# Side-chain replacements in a minibinder against an immunity protein 45 domain

The target was an immunity protein 45 domain-containing protein from Gammaproteobacteria: MEWKKLVELEDENLWRGTVFRFPATYPFEPVVDFMLFLDSASESGFSLVCTTGYKSGHHEGGLPLEARAKGKVQAISKTRLIENWTNWVYPETSVTEVQVSEGYTQEIGIIA

The starting binder had 91 residues: DEEIVKLLKEIRKLLSFSAPPSNPEDFDNEARRKMYLLYFFIARARREGNRELSRALQKIYFDFKKRMYKLNKILYEQYLRERRERRRRRQ

Computed backbone of the complex, before any changes:
């Protein structure tokens, strides 16, 4: 998996399966992952799920319609997520400490 | 209108804790249950076309979620201090 600082990511669109890794406190371990997933119950159609540690599998909140990327793409706006990190995602971590990856990778054999 | 105000009052009661949590995990579990209920109420209000209620609940939801994470940290740190002090008094 490739990790980049979220605030340094060039792509404006965050797609389903994107993983955010950041330092955290109780009830999480010292480092936690939240993964972006499709959720029809959410106003934006996107929510976050914890994928690490004791709290793995827990719904960590829906993202609001304001978080949607511009246009008709099925994505979250990076810029708006960065601007609203403490309100929408997690208040105890500065967004400058957040790492992002396109998703959990699976090694797939070479297909001929 | 008056029906929305009544419902918001009832939701605030649901968000209240009846007694202080005995340990940090009980707080987190109860807080998350309340957060999940709010989440479903927002979704229901939106499906029923009640945008005024949905937006009011959404403001409460994000405020509650932020408070939950902040209080989790504070209450856990307080719990650890209290356990440390009890151990010292036994020596």
């Amino acid at each position: 998996m490739e990790w980049k600082k979220l605030v340094e990511l060039e792509d404006e669109n965050l797609w389903r399966g994107t993983v955010f890794r950041f330092p955290a406190t109780y009830p999480f371990e010292p480092v936690v992952d939240f993964m972006l997933f499709l959720d029809s119950a959410s106003e934006s159609g996107f929510s976050l799920v914890c994928t690490t540690g004791y709290k793995s599998g827990h719904h960590e909140g829906g993202l609001p319609l304001e978080a949607r990327a511009k246009g008709k793409v099925q994505a979250i706006s990076k810029t708006r997520l960065i601007e609203n990190w403490t309100n929408w995602v997690y208040p105890e971590t500065s967004v400058t400490e957040v790492q992002v990856s396109e998703g959990y990778t699976q090694e797939i054999g070479i297909i001929a | 209108d008056e029906e929305i105000v009544k419902l918001l009052k009832e939701i605030r009661k649901l968000l209240s804790f009846s007694a202080p949590p005995s340990n940090p995990e009980d707080f987190d579990n109860e807080a998350r249950r309340k957060m999940y209920l709010l989440y479903f109420f927002i979704a229901r209000a939106r499906r029923e076309g009640n945008r005024e209620l949905s937006r009011a609940l959404q403001k409460i939801y994000f405020d509650f979620k932020k408070r939950m994470y902040k209080l989790n940290k504070i209450l856990y740190e307080q719990y650890l201090r209290e356990r440390r002090e009890r151990r010292r008094r036994r020596q």

The binder's second and third helices lay across a site built mostly from loops. The target offered aromatic and proline surfaces around Tyr26 and Trp88–Pro91, a loop spanning Asp39–Glu43, and exposed backbone at Glu60–Gly62. Below, target residues are always marked as such, and all others are the binder's.

Nothing was measured in a laboratory: every structure was computed, and every effect was judged from the predicted interface. Each round was compared with the current lead, initially the starting binder.

## Round 1: F62L, K73L and R84A

Phe62 rested on target Pro64 and Trp88, Lys73 met target Thr25 and Glu92, and Arg84 had no steady partner. The predicted verdict was a greatly impaired binder. Both leucines kept their neighbours, but the salt bridge to target Glu92 disappeared and several contacts elsewhere loosened. The contacts did not single out a cause.

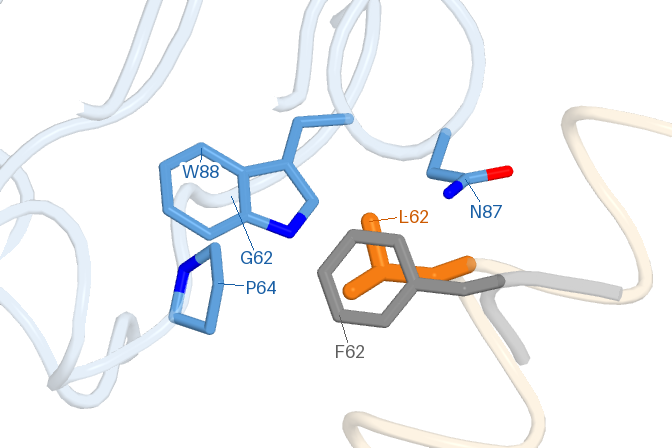
F62L beside target Pro64 and Trp88, with the old side chain gray, the new one orange and target residues blue. In every panel, a dashed line is a polar contact in that particular model; the text goes by what most predictions agree on, which may be fewer bonds.

## Round 2: I4V, K73L and E82Y

Of these positions, only Lys73 engaged the target, at Thr25 and Glu92. With the replacements introduced, predicted affinity was conserved, and the lead stayed. Leu73 touched only target Thr25, suggesting that the salt bridge was dispensable and could not alone explain round 1.

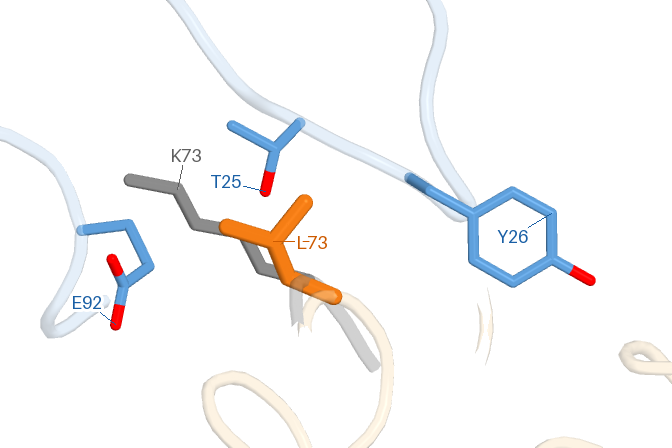
K73L near target Thr25, Tyr26 and Glu92.

## Round 3: R32H and Y76I

Arg32 paired with target Glu60, close to the like-charged target Lys55, while Tyr76 lay against target Tyr26. These replacements sharply weakened the modelled interaction. His32 hydrogen-bonded to target Lys55 and His58 but lost the salt bridge, and Ile76 still touched target Tyr26. Losing either the charge pair or the aromatic ring may have mattered.

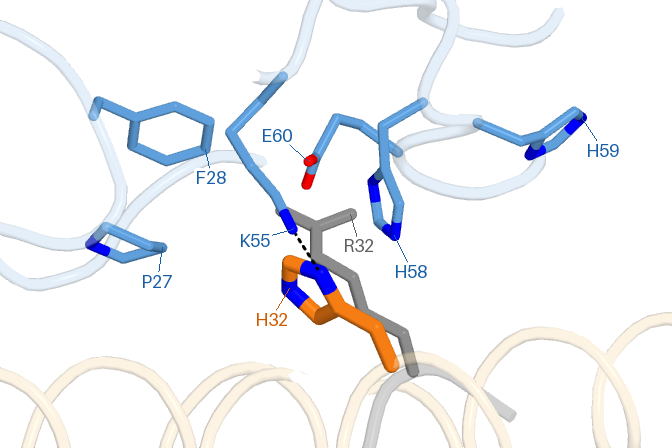
R32H among target Lys55, His58 and Glu60.

## Round 4: R46N, K66A and K70W

Arg46 hydrogen-bonded to the backbone of target Ala41, Lys66 bonded to target Asn87, and Lys70 paired with target Glu92. This variant was predicted to bind far worse. All three new residues merely grazed the target, probably lacking the reach of the long, flexible originals.

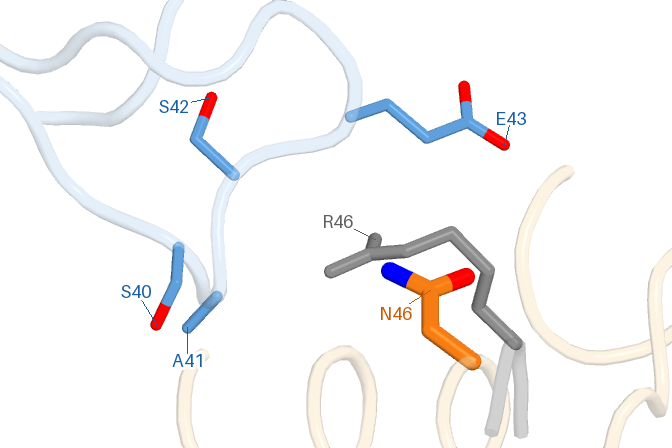
R46N beside target Ser40 through Glu43.

## Round 5: E30Q and R89P

Neither Glu30 nor Arg89 made lasting contact with the target. Expected affinity was about the same, so the lead stood. Both new residues stayed clear of the interface, and proline, usually a helix breaker, was presumably tolerated so near the chain's end.

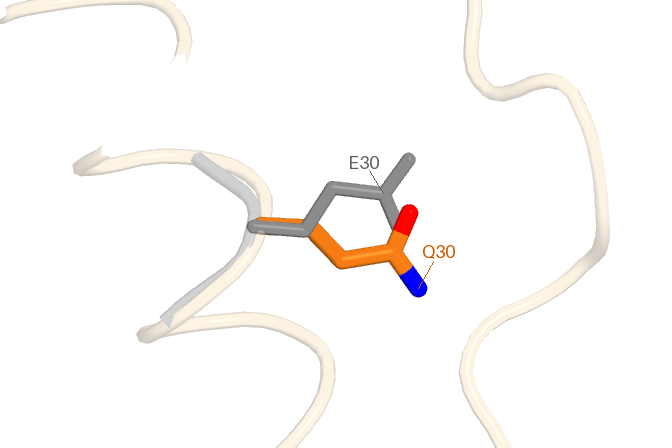
E30Q, with no target residue close enough to draw.

## Round 6: Y39D and A43S

Tyr39 hydrogen-bonded to target Asp39, Ser42 and Ser47 and lay against target Ala41, His59 and Gly62. Ala43 also touched target Ala41. The pair severely weakened predicted binding. Both new residues hardly reached the target. Aspartate probably left the ring's space empty while bringing negative charge toward the target's own Asp39.

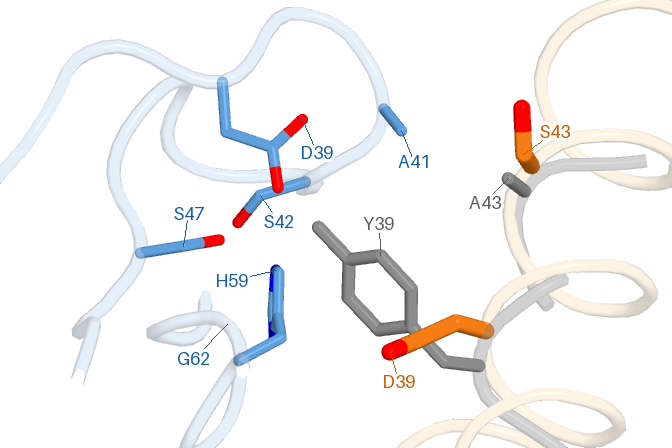
Y39D and A43S near target Asp39, Ala41 and His59.

## Round 7: E25H, R46G and F62W

Glu25 bonded to target Tyr26 and Tyr54, Arg46 held the target Ala41 backbone, and Phe62 covered target Pro64 and Trp88. The computed verdict was a much poorer binder. His25 lost target Tyr54, Gly46 touched nothing steadily, and Trp62 shifted from target Pro64 toward Asn87. Neighbouring Lys65 traded its bond to target Trp88 for one to Val89, hinting at crowding.

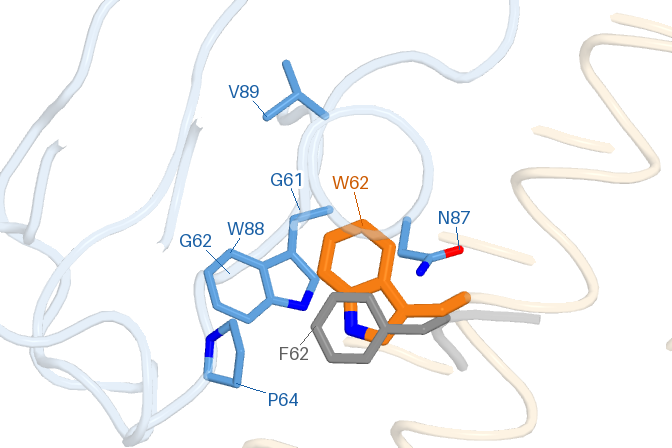
F62W near target Pro64, Asn87 and Trp88.

## Round 8: Q58F, K65M and K66S

Gln58 bonded to target Glu43, Lys65 to the backbone of target Glu60 and Trp88, and Lys66 to target Asn87. Together, the replacements badly compromised predicted affinity. All those hydrogen bonds vanished. Methionine, which touched target Gly61, has no amine to offer backbone carbonyls, a plausible part of the loss.

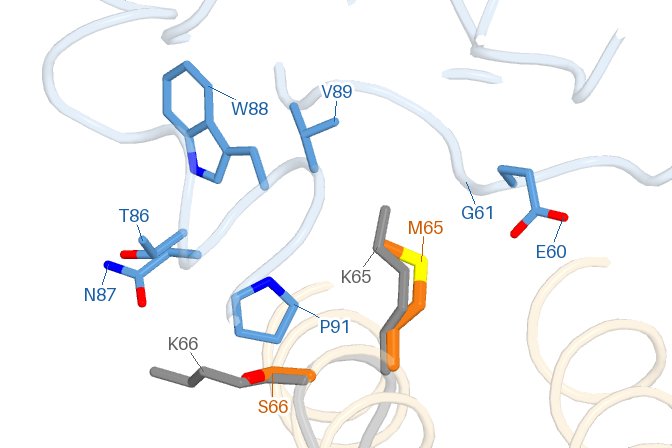
K65M and K66S near target Glu60, Asn87 and Trp88.

## Round 9: F62L and K65I

Phe62 sat against target Pro64 and Trp88, beside the backbone bonds made by Lys65. The modelled interaction became far weaker. The variant could not be placed reliably, so its contacts were unknown, though isoleucine could not have supplied lysine's hydrogen bonds.

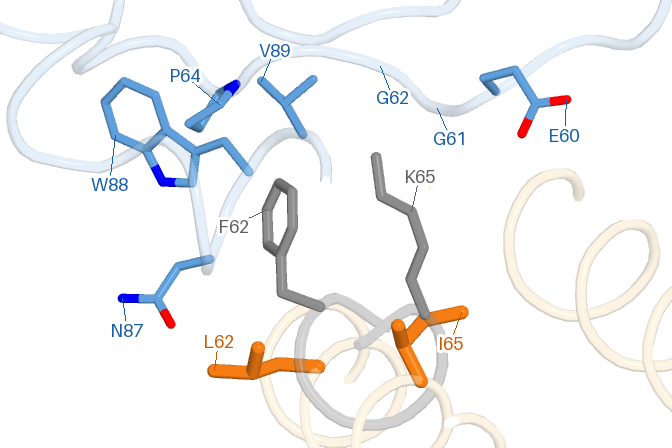
K65I and F62L, overlaid on the lead's pose, near target Glu60, Pro64 and Trp88.

## Round 10: R51H and K73Q

Arg51 brushed target Glu43, and Lys73 met target Thr25 and Glu92. The prediction was a plainly impaired binder. His51 lost contact, and Gln73 kept only target Thr25. Since K73L had been tolerated, the missing salt bridge seemed insufficient; removing positive charge near target Glu43 may have contributed.

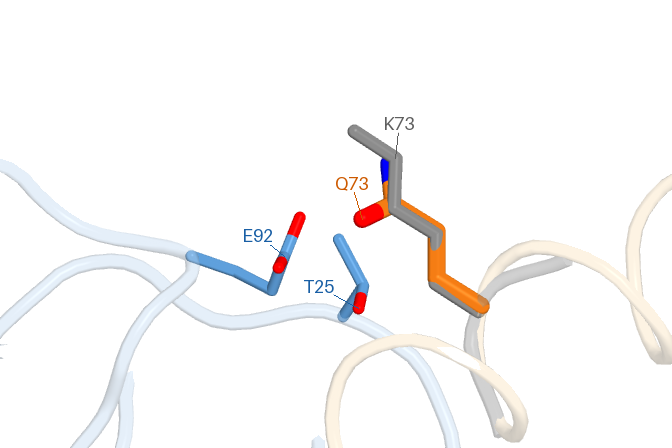
K73Q near target Thr25 and Glu92.

## Round 11: E25S, K66L and K70H

Glu25 bonded to target Tyr26 and Tyr54, Lys66 to target Asn87, and Lys70 to target Glu92. Predicted affinity held level, and the lead was retained. Ser25 kept the backbone bond to target Tyr26, Leu66 lay against target Thr86, Asn87 and Pro91, and His70 hydrogen-bonded to target Glu92. Maintaining contact apparently mattered more here than maintaining charge.

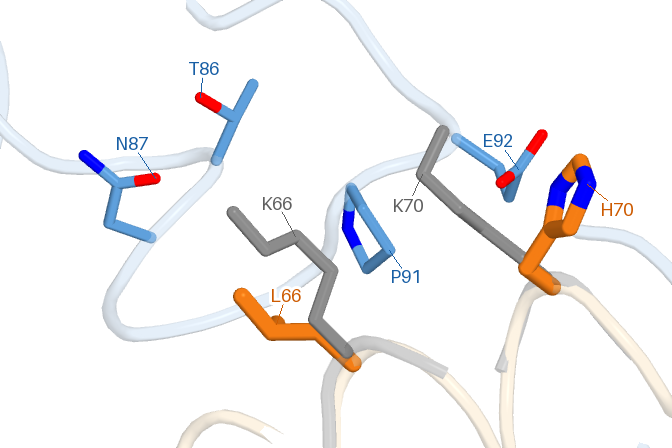
K66L and K70H beside target Thr86, Asn87, Pro91 and Glu92.

## Round 12: R51F and K65D

Arg51 lightly touched target Glu43, while Lys65 bridged the backbone of target Glu60 and Trp88. These replacements greatly weakened the expected interaction. No trustworthy binding arrangement emerged. A short, negative aspartate would suit backbone carbonyls poorly, although R51F may have shared responsibility.

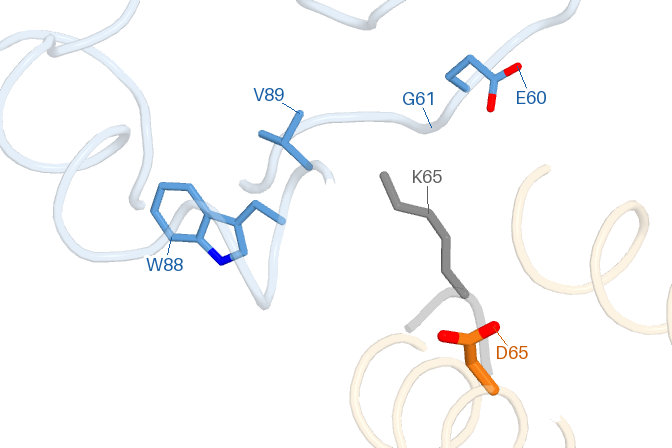
K65D, overlaid on the lead's pose, near target Glu60 and Trp88.

## Round 13: R46M and Y69F

Arg46 bonded to the target Ala41 backbone. Tyr69 nestled among target Phe28, Tyr90 and Pro91 and hydrogen-bonded to target Glu60. The variant was predicted to bind worse. Met46 touched target Ser42 and Glu43, and Phe69 kept the ring's neighbours, but both hydrogen bonds were gone, probably explaining the decline.

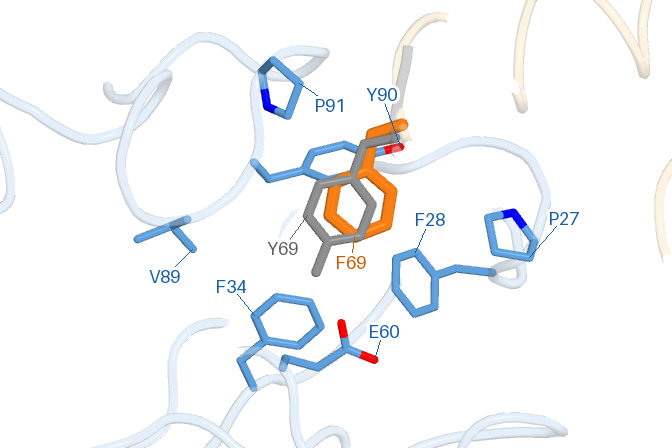
Y69F among target Phe28, Glu60, Tyr90 and Pro91.

## Round 14: P21F, Y39H and N72V

Pro21 sat in a loop without target contacts, Tyr39 reached target Asp39 and its surroundings, and Asn72 touched target Tyr26 and Pro27. Predicted affinity improved, and this variant became the current lead. His39 kept the bond to target Asp39 and contact with target Ala41, Ser42 and His59. Val72 lay against target Tyr26, Phe21 made no steady contact, and Lys65 additionally engaged target Val89. A smaller polar ring or the nonpolar valine may have fitted better, but neither was tested alone.

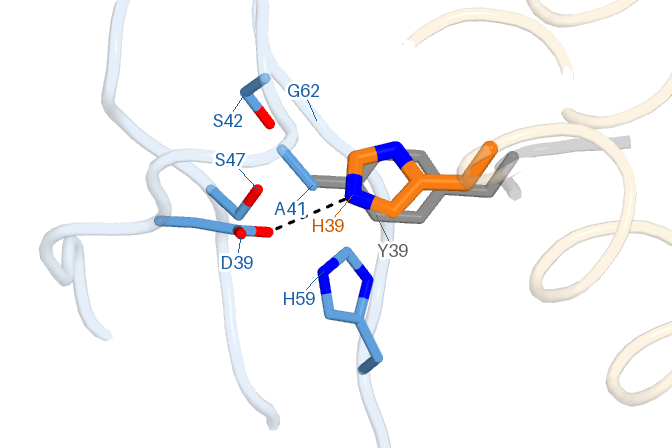
Y39H among target Asp39, Ala41, Ser42 and His59.

## Round 15: Y36L and F62L

Tyr36 leaned on target His59, and Phe62 on target Pro64 and Trp88. The pair strengthened the modelled interaction and was carried forward as the current lead. Both leucines kept those partners, while Arg55 and Gln58 settled against target Glu43. Smaller side chains may have let the helices seat better. F62L had also appeared in two much poorer variants, so its effect could not be judged apart from its companions.

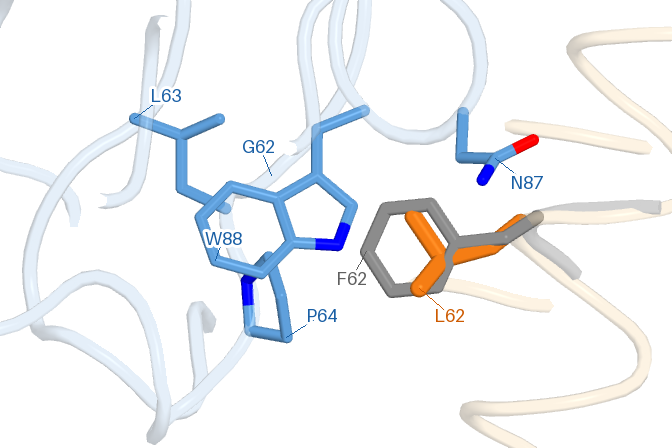
F62L beside target Pro64 and Trp88.

## Round 16: A19S and K70R

Ala19 had no target partner, while Lys70 touched target Pro91 and paired with target Glu92. The predicted verdict was an equivalent binder, leaving the lead in place. Arg70 reproduced both contacts, as seemed reasonable for another long, positive side chain.

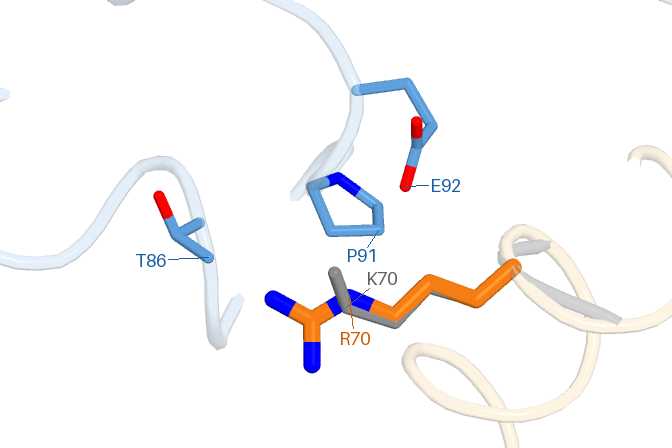
K70R near target Pro91 and Glu92.

## Round 17: F17N, A31I and R84A

None of these positions steadily touched the target. Computed affinity was conserved, and the lead was kept. The new residues also made no contacts, and weakened ties from Tyr61 to target Gly62 carried no evident cost.

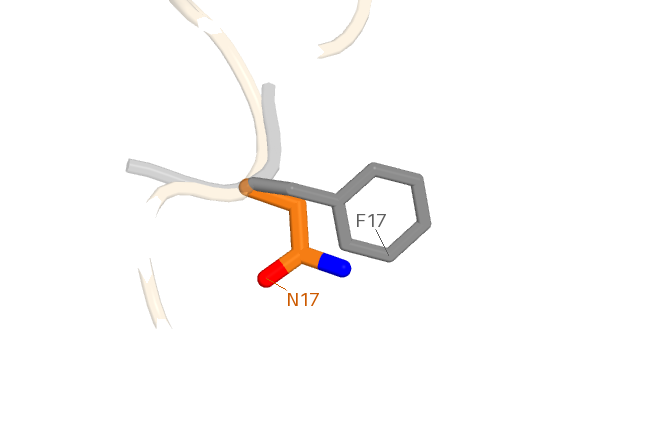
F17N, with no target residue close enough to draw.

## Round 18: E2P, A19S and F40Y

Only Phe40 touched the target, at Ala41. These replacements left the predicted interaction essentially alone and were not adopted. Tyr40 lost that contact, suggesting it contributed little.

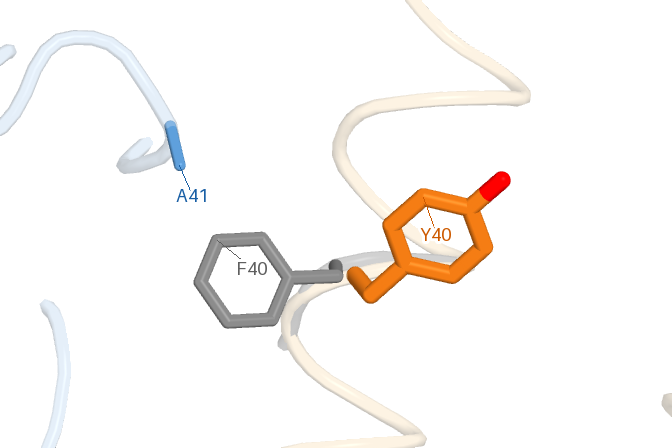
F40Y near target Ala41.

## Round 19: M35N, F40L and Y69F

Met35 skimmed target His59 through Gly61, Phe40 touched target Ala41, and Tyr69 bonded to target Glu60 from its aromatic niche. The prediction was a greatly impaired binder. Asn35 and Leu40 lost contact, Phe69 again lacked the hydrogen bond, and Arg55 let go of target Glu43. The missing hydroxyl was a recurring suspect, perhaps compounded by the polar replacement at 35.

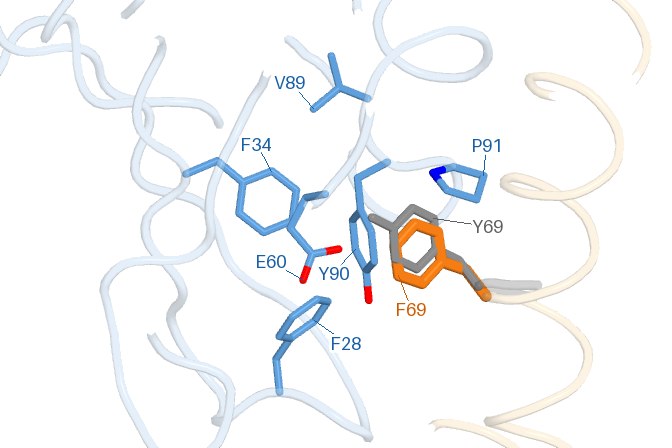
Y69F among target Phe28, Glu60, Tyr90 and Pro91.

## The final design

The best design came from round 15 and carried P21F, Y36L, Y39H, F62L and N72V. Its interface was modelled confidently, and it was predicted to bind far better than the start.

Its sequence was: DEEIVKLLKEIRKLLSFSAPFSNPEDFDNEARRKMLLLHFFIARARREGNRELSRALQKIYLDFKKRMYKLVKILYEQYLRERRERRRRRQ

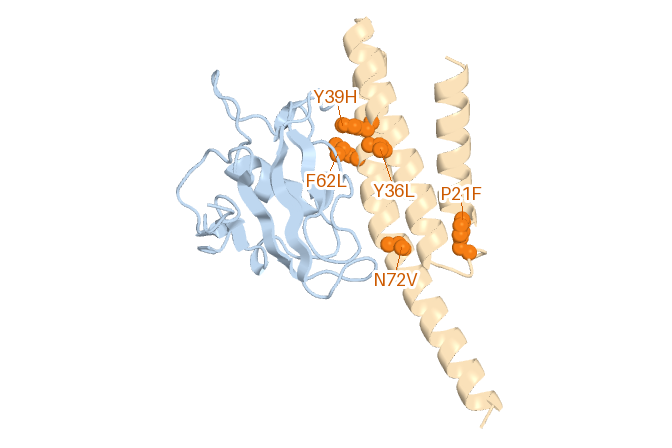
The final complex, with the target pale blue, the binder pale orange and the changed side chains as orange spheres.

## What this target wants

Because replacements always came in groups, these preferences remain inferences. The predictions favored hydrogen-bond donors with enough reach: Lys65 for the backbone of target Glu60 and Trp88, Arg46 for the backbone around target Ala41, and Tyr69 and Arg32 for the target Glu60 side chain. Every variant altering one of these fared worse.

At position 39 they favored a ring able to bond to target Asp39, with histidine in the best design. Moderate nonpolar side chains suited position 36 against target His59, 62 against target Pro64 and Trp88, and 72 against target Tyr26, alongside Tyr76. Positions 25, 66, 70 and 73 accepted some alternatives that maintained contact, and replacements confined to positions away from the interface changed little.

The predictions argued against aspartate at 39 or 65, nonpolar residues at 65, removing the Tyr69 hydroxyl, shortening the side chain at 46, very small residues at 66, and tryptophan at 62 or 70.